The starting design was a 113-residue nanobody modelled against a C-lysozyme inhibitor from Alcaligenaceae, and it leaned mainly on CDR2, with help from CDR1, CDR3 and the framework. No binding was measured, and all the structures and effects described here were computed. Residues are numbered sequentially along each chain rather than by an antibody scheme.

Target: MNKAFQISILALSTLLTAPATAAEIDGKNITEAAGADNALAAEFQRIMKPITPDAPWVESFGVTTTPEIEAVGGKVYDVYRGCKPNDCPTEVYVLLYDRENNKFVSGAFIRSQFKDLTLTESAITWLGDTNTVRAGAIGKHLY

Starting nanobody: DVQLVESGGGLVQPGGSLRLSCAASESTLGFRAMAWYRQGPGEQRELVAVIFPDGTTKYADSVKGRFTISRDNAKNMVYLLMSNLRPEDTAVYYCNRFRRGPWGQGTQVTVSS

Predicted complex (target, then binder):
């Protein structure tokens, strides 16, 4: 137990009421957001669990951008994308993050093969609770 | 949406060279794939080149070895260096995010004697 982790009786209530705030992850790519928000980091590991054995690069988030914001079915999500370092055309993830519930609700992992500019093959693994509406929204960010 | 402004087109002789530029307005290009497209007279818009966030590039067969796409994320710029130009390269050239609209006005390239 490191000495920075001490909780007095007066500080105990802050642990019970301290969800991640929108300000802590605003403007951050997923690598930075996971560093700022332990709940987000844990949720990423959970939703990507089916992918990690075959694509371990996802544990370090890959090449990422700041999230886009998307409204889907009356709910607003952060859309996080990452791609395989030095092979970004081939492997990509797209995830929908619900800030209010601190949860990666839906996502996709895509493997693609190109011949020049022609997409010759792709395989999609759908992640989390992905219905057709959220799948459509994820599809806008694939590629 | 990011506004993208293409420039650098013009009239050039066969075998000549041009460098097209694409300036993003206020937002960064992000770390998304960026592309050049072109549309010749009476033709559908076609993808010419793409540059991915890790710097990987891909080209249409018709331009391989003659065109080079590049980017400068610090300046919010994407470039297309075109060399050994041919009459069939005559088109309006557009930049955009890979597989995304909307489109700017483009920049005209005319290759003629």
């Amino acid at each position: 137990m490191n000495k920075a982790f001490q909780i007095s009786i007066l500080a105990l209530s802050t642990l019970l009421t301290a969800p991640a705030t929108a300000a802590e992850i605003d403007g951050k790519n997923i690598t930075e957001a996971a560093g700022a928000d332990n709940a987000l980091a844990a949720e990423f590991q959970r939703i990507m669990k089916p992918i990690t054995p075959d694509a371990p690069w996802v544990e370090s988030f890959g090449v990422t951008t700041t999230p886009e914001i998307e409204a889907v079915g009356g709910k607003v999500y952060d859309v996080y994308r990452g791609c395989k370092p030095n092979d970004c055309p081939t492997e990509v993830y797209v995830l929908l993050y619900d800030r209010e519930n601190n949860k990666f609700v839906s996502g996709a992992f895509i493997r693609s093969q190109f011949k020049d500019l022609t997409l010759t093959e792709s395989a999609i693994t759908w992640l989390g609770d992905t219905n057709t509406v959220r799948a459509g929204a994820i599809g806008k960010h694939l590629y | 949406d990011v506004q993208l402004v293409e420039s650098g087109g013009g009239l050039v002789q066969p075998g000549g060279s041009l460098r097209l530029s694409c300036a993003a307005s206020e937002s960064t290009l992000g770390f998304r794939a960026m592309a050049w497209y072109r549309q010749g007279p009476g033709e559908q818009r076609e993808l010419v080149a793409v540059i991915f966030p890790d710097g990987t590039t891909k080209y249409a067969d018709s331009v391989k070895g003659r065109f080079t796409i590049s980017r400068d994320n610090a300046k919010n710029m994407v470039y297309l260096l075109m060399s050994n130009l041919r009459p069939e390269d005559t088109a309006v050239y557009y930049c955009n995010r890979f597989r995304r609209g909307p489109w700017g006005q483009g920049t005209q390239v005319t290759v003629s004697s």

In CDR2, Asp54 hydrogen-bonded to the backbone of a target loop at Asn86, Asp87 and Cys88. Its neighbours Phe52, Thr56 and Lys58 gathered around the target's Pro89, while Pro53 met the target's Cys83. In CDR1, Phe31 rested on the target's Thr65, and Arg32 formed a salt bridge with Glu68, close to the like charge of the target's Arg81.

From the framework, Leu47 joined Val50 of CDR2 against the target's Leu117. The binder's Lys64 paired with the target's Asp116, which also had the binder's Asp61 nearby. In CDR3, Arg99 lay against the target's Tyr143.

## Mutant 1: Y59P

Y59P, in CDR2, ranked far lower than the starting design and was dropped. The binder's Tyr59 had only grazed the target's Asp116 and Leu117, yet the proline mutant could not be placed reliably. So little direct contact does not explain the loss. Proline removes a backbone NH and restricts the main chain, so it may have distorted the strand that presents the binder's Lys58.

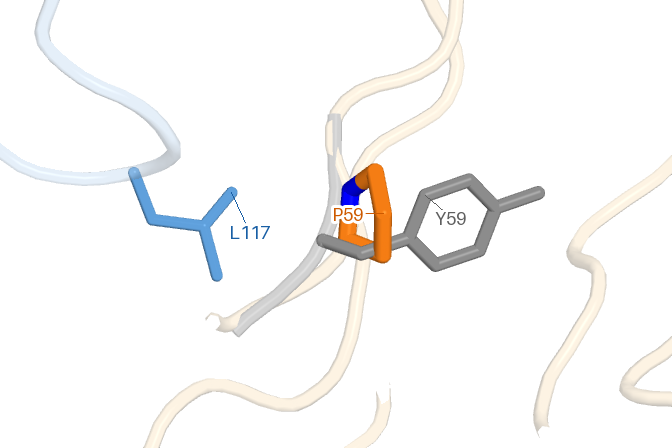
Y59P laid onto the earlier design's pose beside the target's Leu117, with the old side chain gray, the new one orange and the target blue. Here and below, any dashes link polar atoms that lie close in one sampled model; the discussion ignores those that don't recur across predictions.

## Mutant 2: D54L

With D54L, also in CDR2, the modelled interaction became much weaker. The aspartate had hydrogen-bonded to the target backbone from Asn86 to Cys88, and with leucine no convincing binding mode emerged. Leucine is of broadly similar size but has no side-chain acceptor, so it would probably leave those backbone groups covered and without a partner.

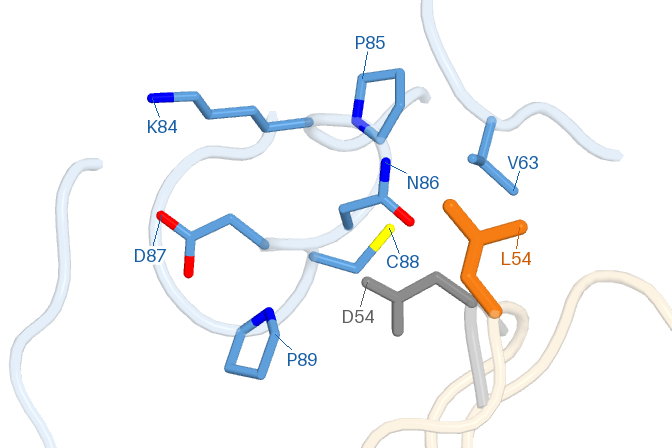
D54L overlaid on the earlier pose, with the target's Val63 and Lys84 to Pro89.

## Mutant 3: D54G

Removing the same side chain altogether, D54G, gave a design predicted to bind far more weakly. Again the position of the nanobody was uncertain. Glycine has no side chain to clash, so crowding could not be the common explanation. The likelier cause was the loss of the carboxylate's hold on the target loop.

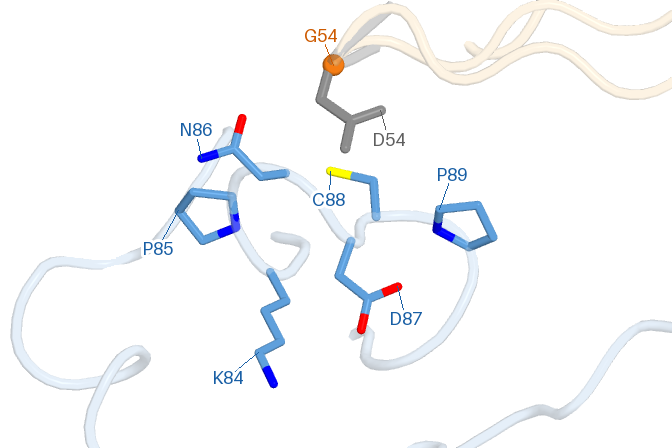
D54G superposed on the earlier pose, next to target residues Lys84 to Pro89.

## Mutant 4: F98Y

F98Y added a hydroxyl in CDR3 and left the ranking essentially unchanged. Where the phenylalanine had brushed the target's Tyr143, the tyrosine made firmer contact, and elsewhere the binder's Phe31 picked up the target's Arg81. The extra packing brought no clear advantage, and the starting design remained the best so far.

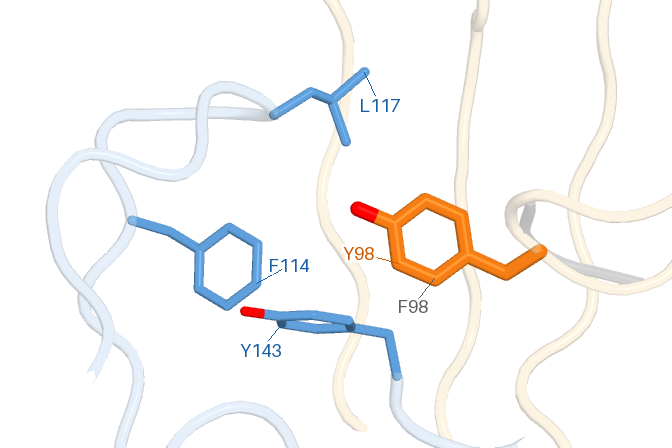
F98Y with the target's Phe114, Leu117 and Tyr143.

## Mutant 5: R100K

The CDR3 mutant R100K was expected to bind about as well as the starting design. Arg100 had been only loosely associated with the target's Lys140 and His141, whereas the lysine hydrogen-bonded to the backbone of Lys140. The charge was conserved, and a hydrogen bond from a long, flexible side chain is often worth little when water can do the same job. The mutation was not kept.

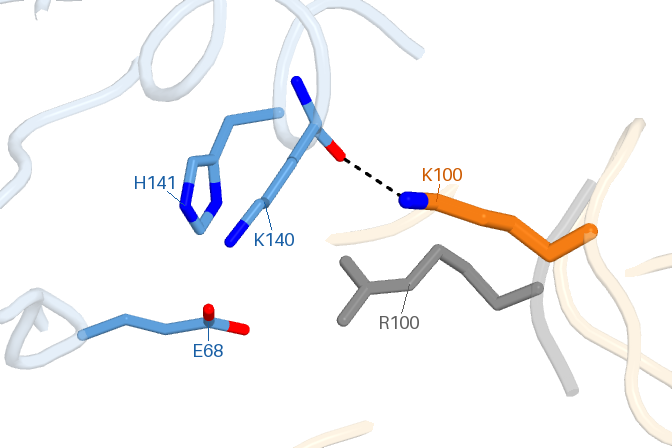
R100K shown with Glu68, Lys140 and His141 of the target.

## Mutant 6: R97T

R97T, another CDR3 mutation, made no real difference in silico and was set aside. The arginine had skimmed the target's Glu68, and the shorter threonine had no lasting contact with the target. The binder's Pro53 also slipped off the target's Cys83. Neither contact seemed to have been contributing much.

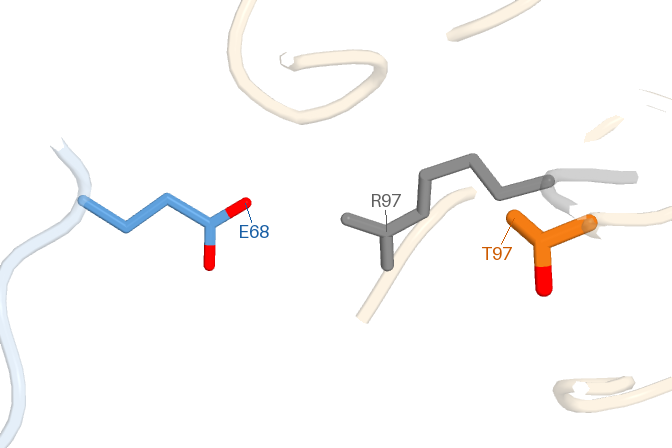
R97T and the target's Glu68.

## Mutant 7: F31H

In CDR1, F31H ranked level with the starting design. Histidine preserved the phenylalanine's contact with the target's Thr65 and added a hydrogen bond to it. With the ring resting on a small polar residue, the new bond may simply have offset the loss of hydrophobic surface. Phe31 stayed.

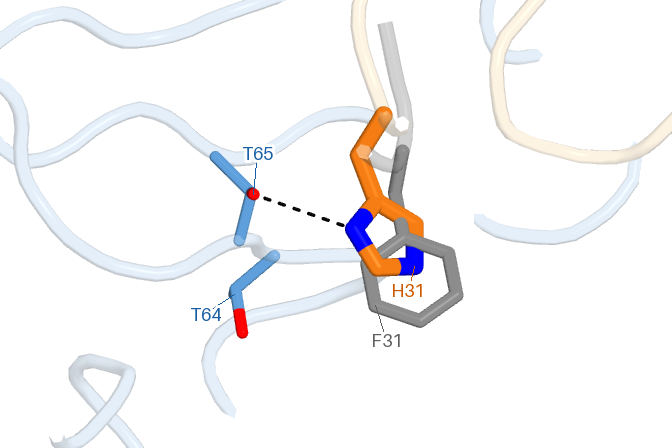
F31H beside Thr64 and Thr65 of the target.

## Mutant 8: D54S

D54S put a small polar residue into CDR2 and underperformed badly in silico. The mutant had no trustworthy placement on the target. Serine can form hydrogen bonds, but it is shorter than aspartate and uncharged, and a hydroxyl probably could not span the backbone of the target's Asn86, Asp87 and Cys88 as the carboxylate had. Polarity alone was not enough.

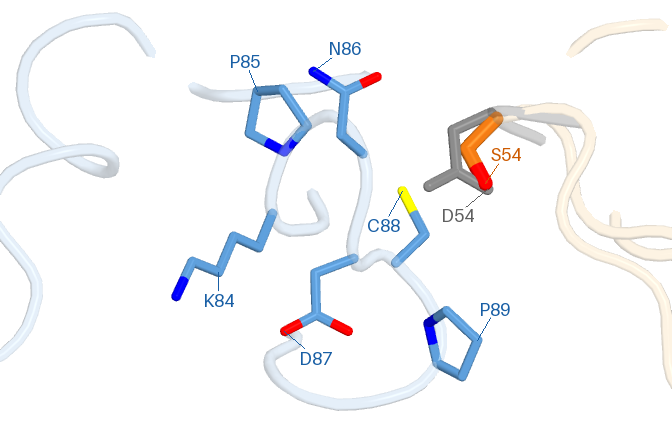
D54S laid onto the earlier pose, alongside the target loop from Lys84 to Pro89.

## Mutant 9: F52Y

The CDR2 mutation F52Y was predicted to weaken binding, and it was discarded. Phe52 had lain against the target's Cys88 and Pro89, but the tyrosine mutant did not settle into a dependable pose, so its contacts could not be read. One possibility is that the hydroxyl at the ring's tip pointed into a nonpolar spot where it had no partner.

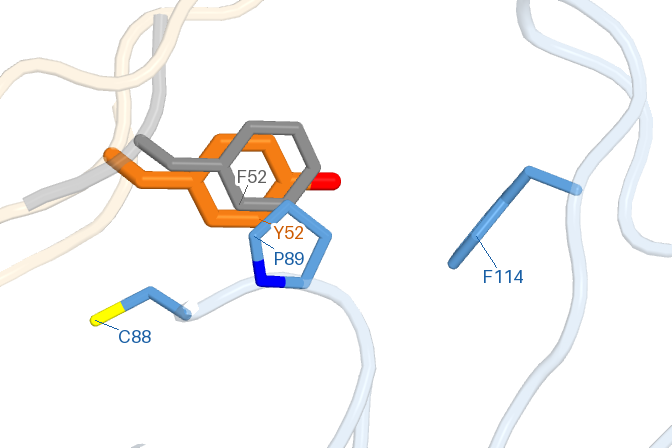
F52Y with the target's Cys88, Pro89 and Phe114.

## Mutant 10: F52W

With tryptophan at that position, F52W, the modelled interaction got stronger, and this became the best design so far. The indole met the same target residues as the phenyl ring had, Cys88 and Pro89, while the binder's Pro53 lost its contact with the target's Cys83. No new partner accounted for the gain. Aromatic faces stack well against proline, and the broader ring plausibly covered the patch more fully without bringing tyrosine's hydroxyl.

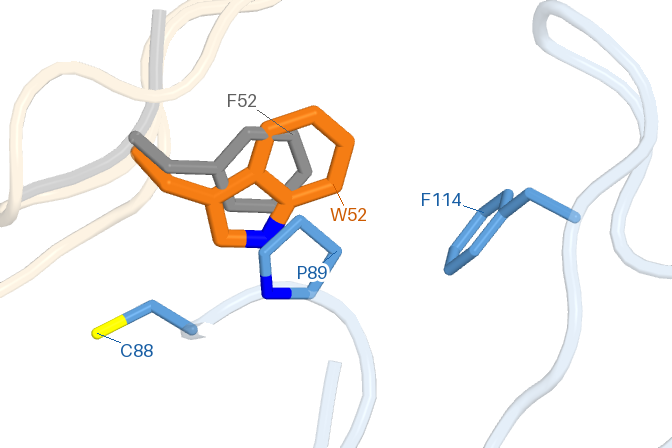
F52W against Cys88, Pro89 and Phe114 of the target.

## Mutant 11: K58L

Adding K58L in CDR2 to the Trp52 design gave what was expected to be a weaker binder. The lysine had stretched along the target's Pro89, Phe114 and Asp116. Leucine kept Phe114 and gained Leu117 but let go of Pro89 and Asp116. Lysine probably suited the site because its long stem could lie on the rings while its charge stayed near the target's aspartate, and it was retained.

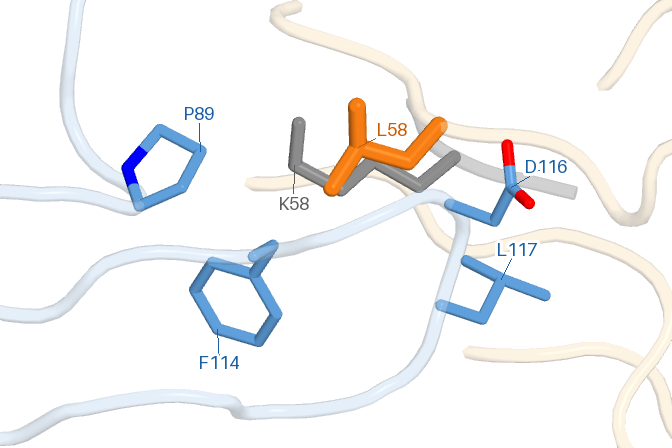
K58L among the target's Pro89, Phe114, Asp116 and Leu117.

## Mutant 12: P53I

P53I, next to the CDR2 tryptophan, outperformed the best design so far in silico and was carried forward with F52W. The proline had made only glancing contact with the target's Val63, whereas isoleucine sat against both Val63 and Thr65. The binder's Phe31 also gained the target's Val92. A branched hydrocarbon suits the methyl groups of valine and threonine, and replacing proline may also have let the neighbouring loops settle differently.

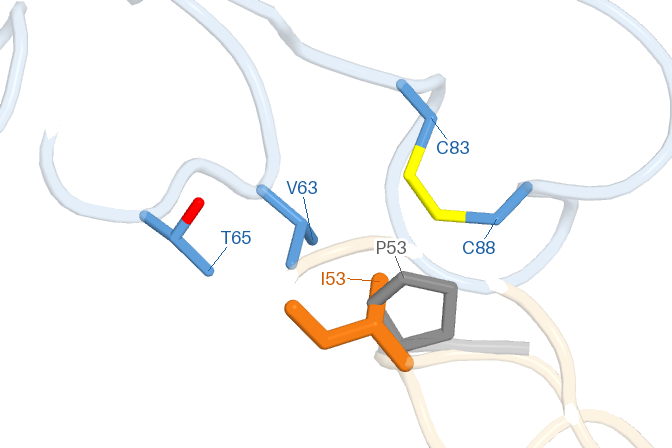
P53I with Val63, Thr65, Cys83 and Cys88 of the target.

## Mutant 13: F31H

F31H was tried again in CDR1, now on the F52W/P53I background, and this time it ranked lower. In that design Phe31 lay across the target's strand residues Arg81, Gly82, Cys83 and Val92. Histidine gave these up and rested only on Thr65. The phenyl ring had apparently found a more extensive, largely nonpolar seat that the more polar imidazole did not suit. A mutation that had been neutral now carried a cost, and Phe31 was kept.

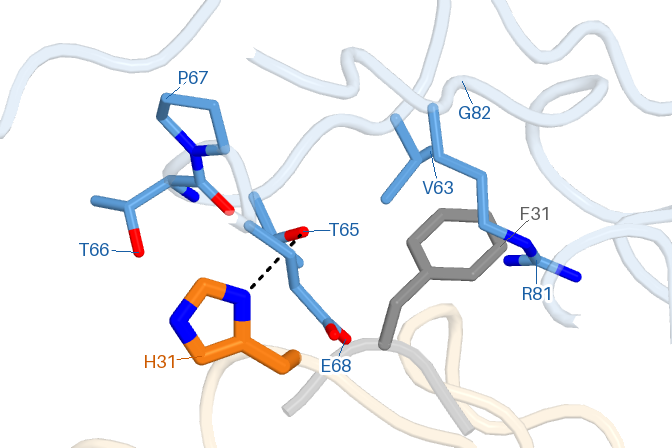
F31H near the target's Val63, Thr65 to Glu68, Arg81 and Gly82.

## Mutant 14: R100G

R100G stripped a side chain from CDR3, and the mutant was predicted to bind more tightly, making F52W/P53I/R100G the best design so far. Neither the arginine nor the glycine had a persistent contact with the target, although the binder's Phe31 regained the target's Thr65. The contacts do not really explain the improvement. Glycine may have relaxed the loop or removed an unhelpful positive charge, neither of which the earlier lysine would have done.

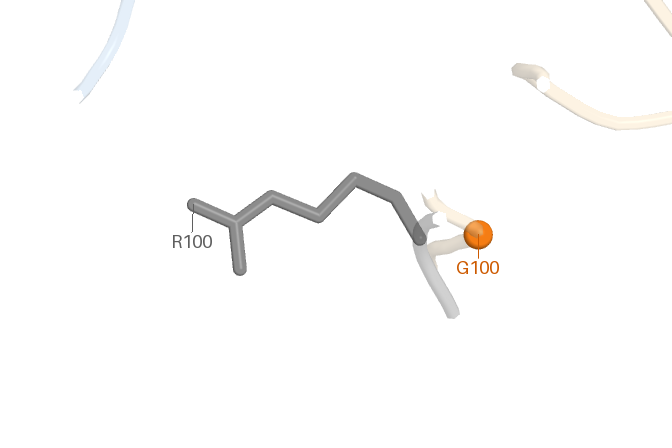
R100G, with no target residue close enough to be drawn.

## Mutant 15: D54P

D54P in CDR2 ranked far below the best design so far and was rejected. The aspartate had still been bonded to the target backbone from Asn86 to Cys88, and it also touched Val63. With proline, no reliable complex was obtained. Proline offers no side-chain hydrogen bonds and constrains the turn, and the improvements elsewhere evidently could not compensate for the missing aspartate.

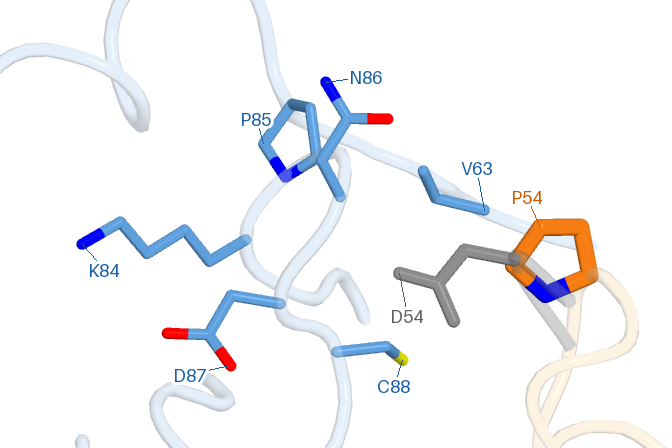
D54P beside the target's Val63 and Lys84 to Cys88.

## Mutant 16: W52F

Restoring the original CDR2 phenylalanine, W52F, weakened the modelled interaction. By this stage the tryptophan covered the target's Cys88, Pro89 and Phe114, while phenylalanine reached only Pro89. The reversal supported the idea that the breadth of the ring mattered, and Trp52 stayed.

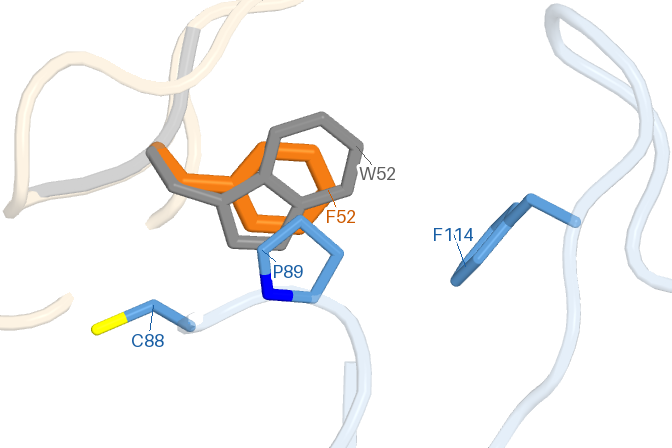
W52F shown with the target's Cys88, Pro89 and Phe114.

## Mutant 17: I53Q

The CDR2 mutant I53Q was expected to be a weaker binder than the best design so far. Isoleucine had sat firmly against the target's Val63, but glutamine only brushed Val63, Thr65, Arg81 and Cys83. The binder's Phe31 also came away from the target's Arg81, Gly82 and Cys83. A flexible polar side chain seemed a poor filler here, and the result suggested that Ile53 helped hold the CDR1 ring in place.

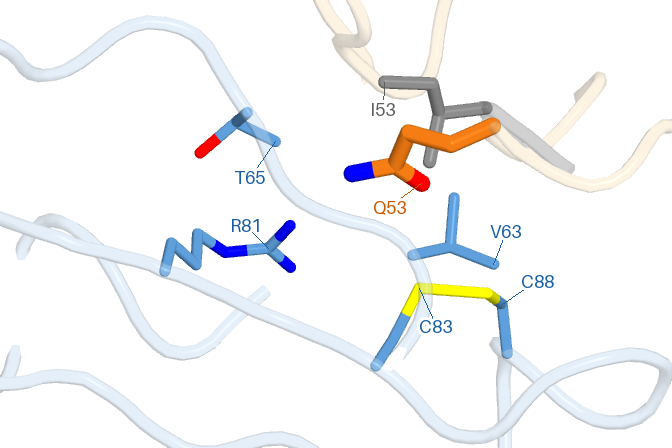
I53Q with the target's Val63, Thr65, Arg81, Cys83 and Cys88.

## The final design

The best design overall was F52W/P53I/R100G. It ranked far higher than the start, and its interface was predicted with moderate confidence.

Final nanobody: DVQLVESGGGLVQPGGSLRLSCAASESTLGFRAMAWYRQGPGEQRELVAVIWIDGTTKYADSVKGRFTISRDNAKNMVYLLMSNLRPEDTAVYYCNRFRGGPWGQGTQVTVSS

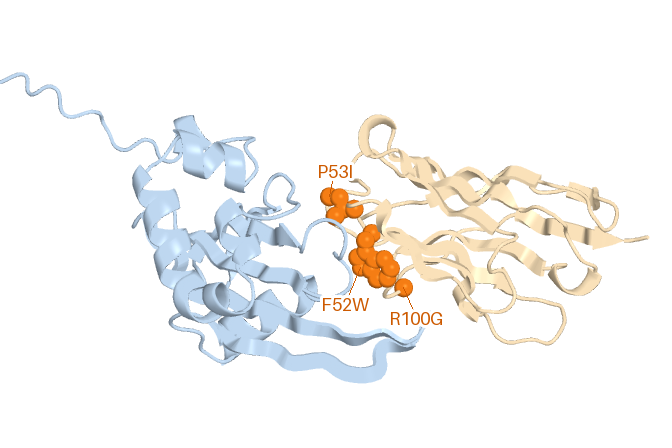
The whole final complex, with the target pale blue, the binder pale orange and the side chains that differ from the start as orange spheres.

The predictions favored, above all, an aspartate at binder position 54 to hold the target backbone from Asn86 to Cys88. Leucine, glycine, serine and proline all fared far worse. Around it they favored nonpolar surface: a broad tryptophan at 52 over the target's Cys88, Pro89 and Phe114, a branched isoleucine at 53 against Val63, and phenylalanine at 31 across Thr64, Thr65, Arg81 to Cys83 and Val92. The long, charged lysine at 58 was preferred to leucine beside the target's Pro89 and Phe114.

The salt bridges from the binder's Arg32 and Lys64 to the target's Glu68 and Asp116 persisted, as did the contacts of Leu47 and Val50 with the target's Leu117, but none was tested. The CDR3 side chains that were tried seemed to add little directly, and glycine was favored at 100. The predictions argued against proline at 59, tyrosine at 52, glutamine at 53 and, once the phenyl ring had found its seat on the target's strands, histidine at 31.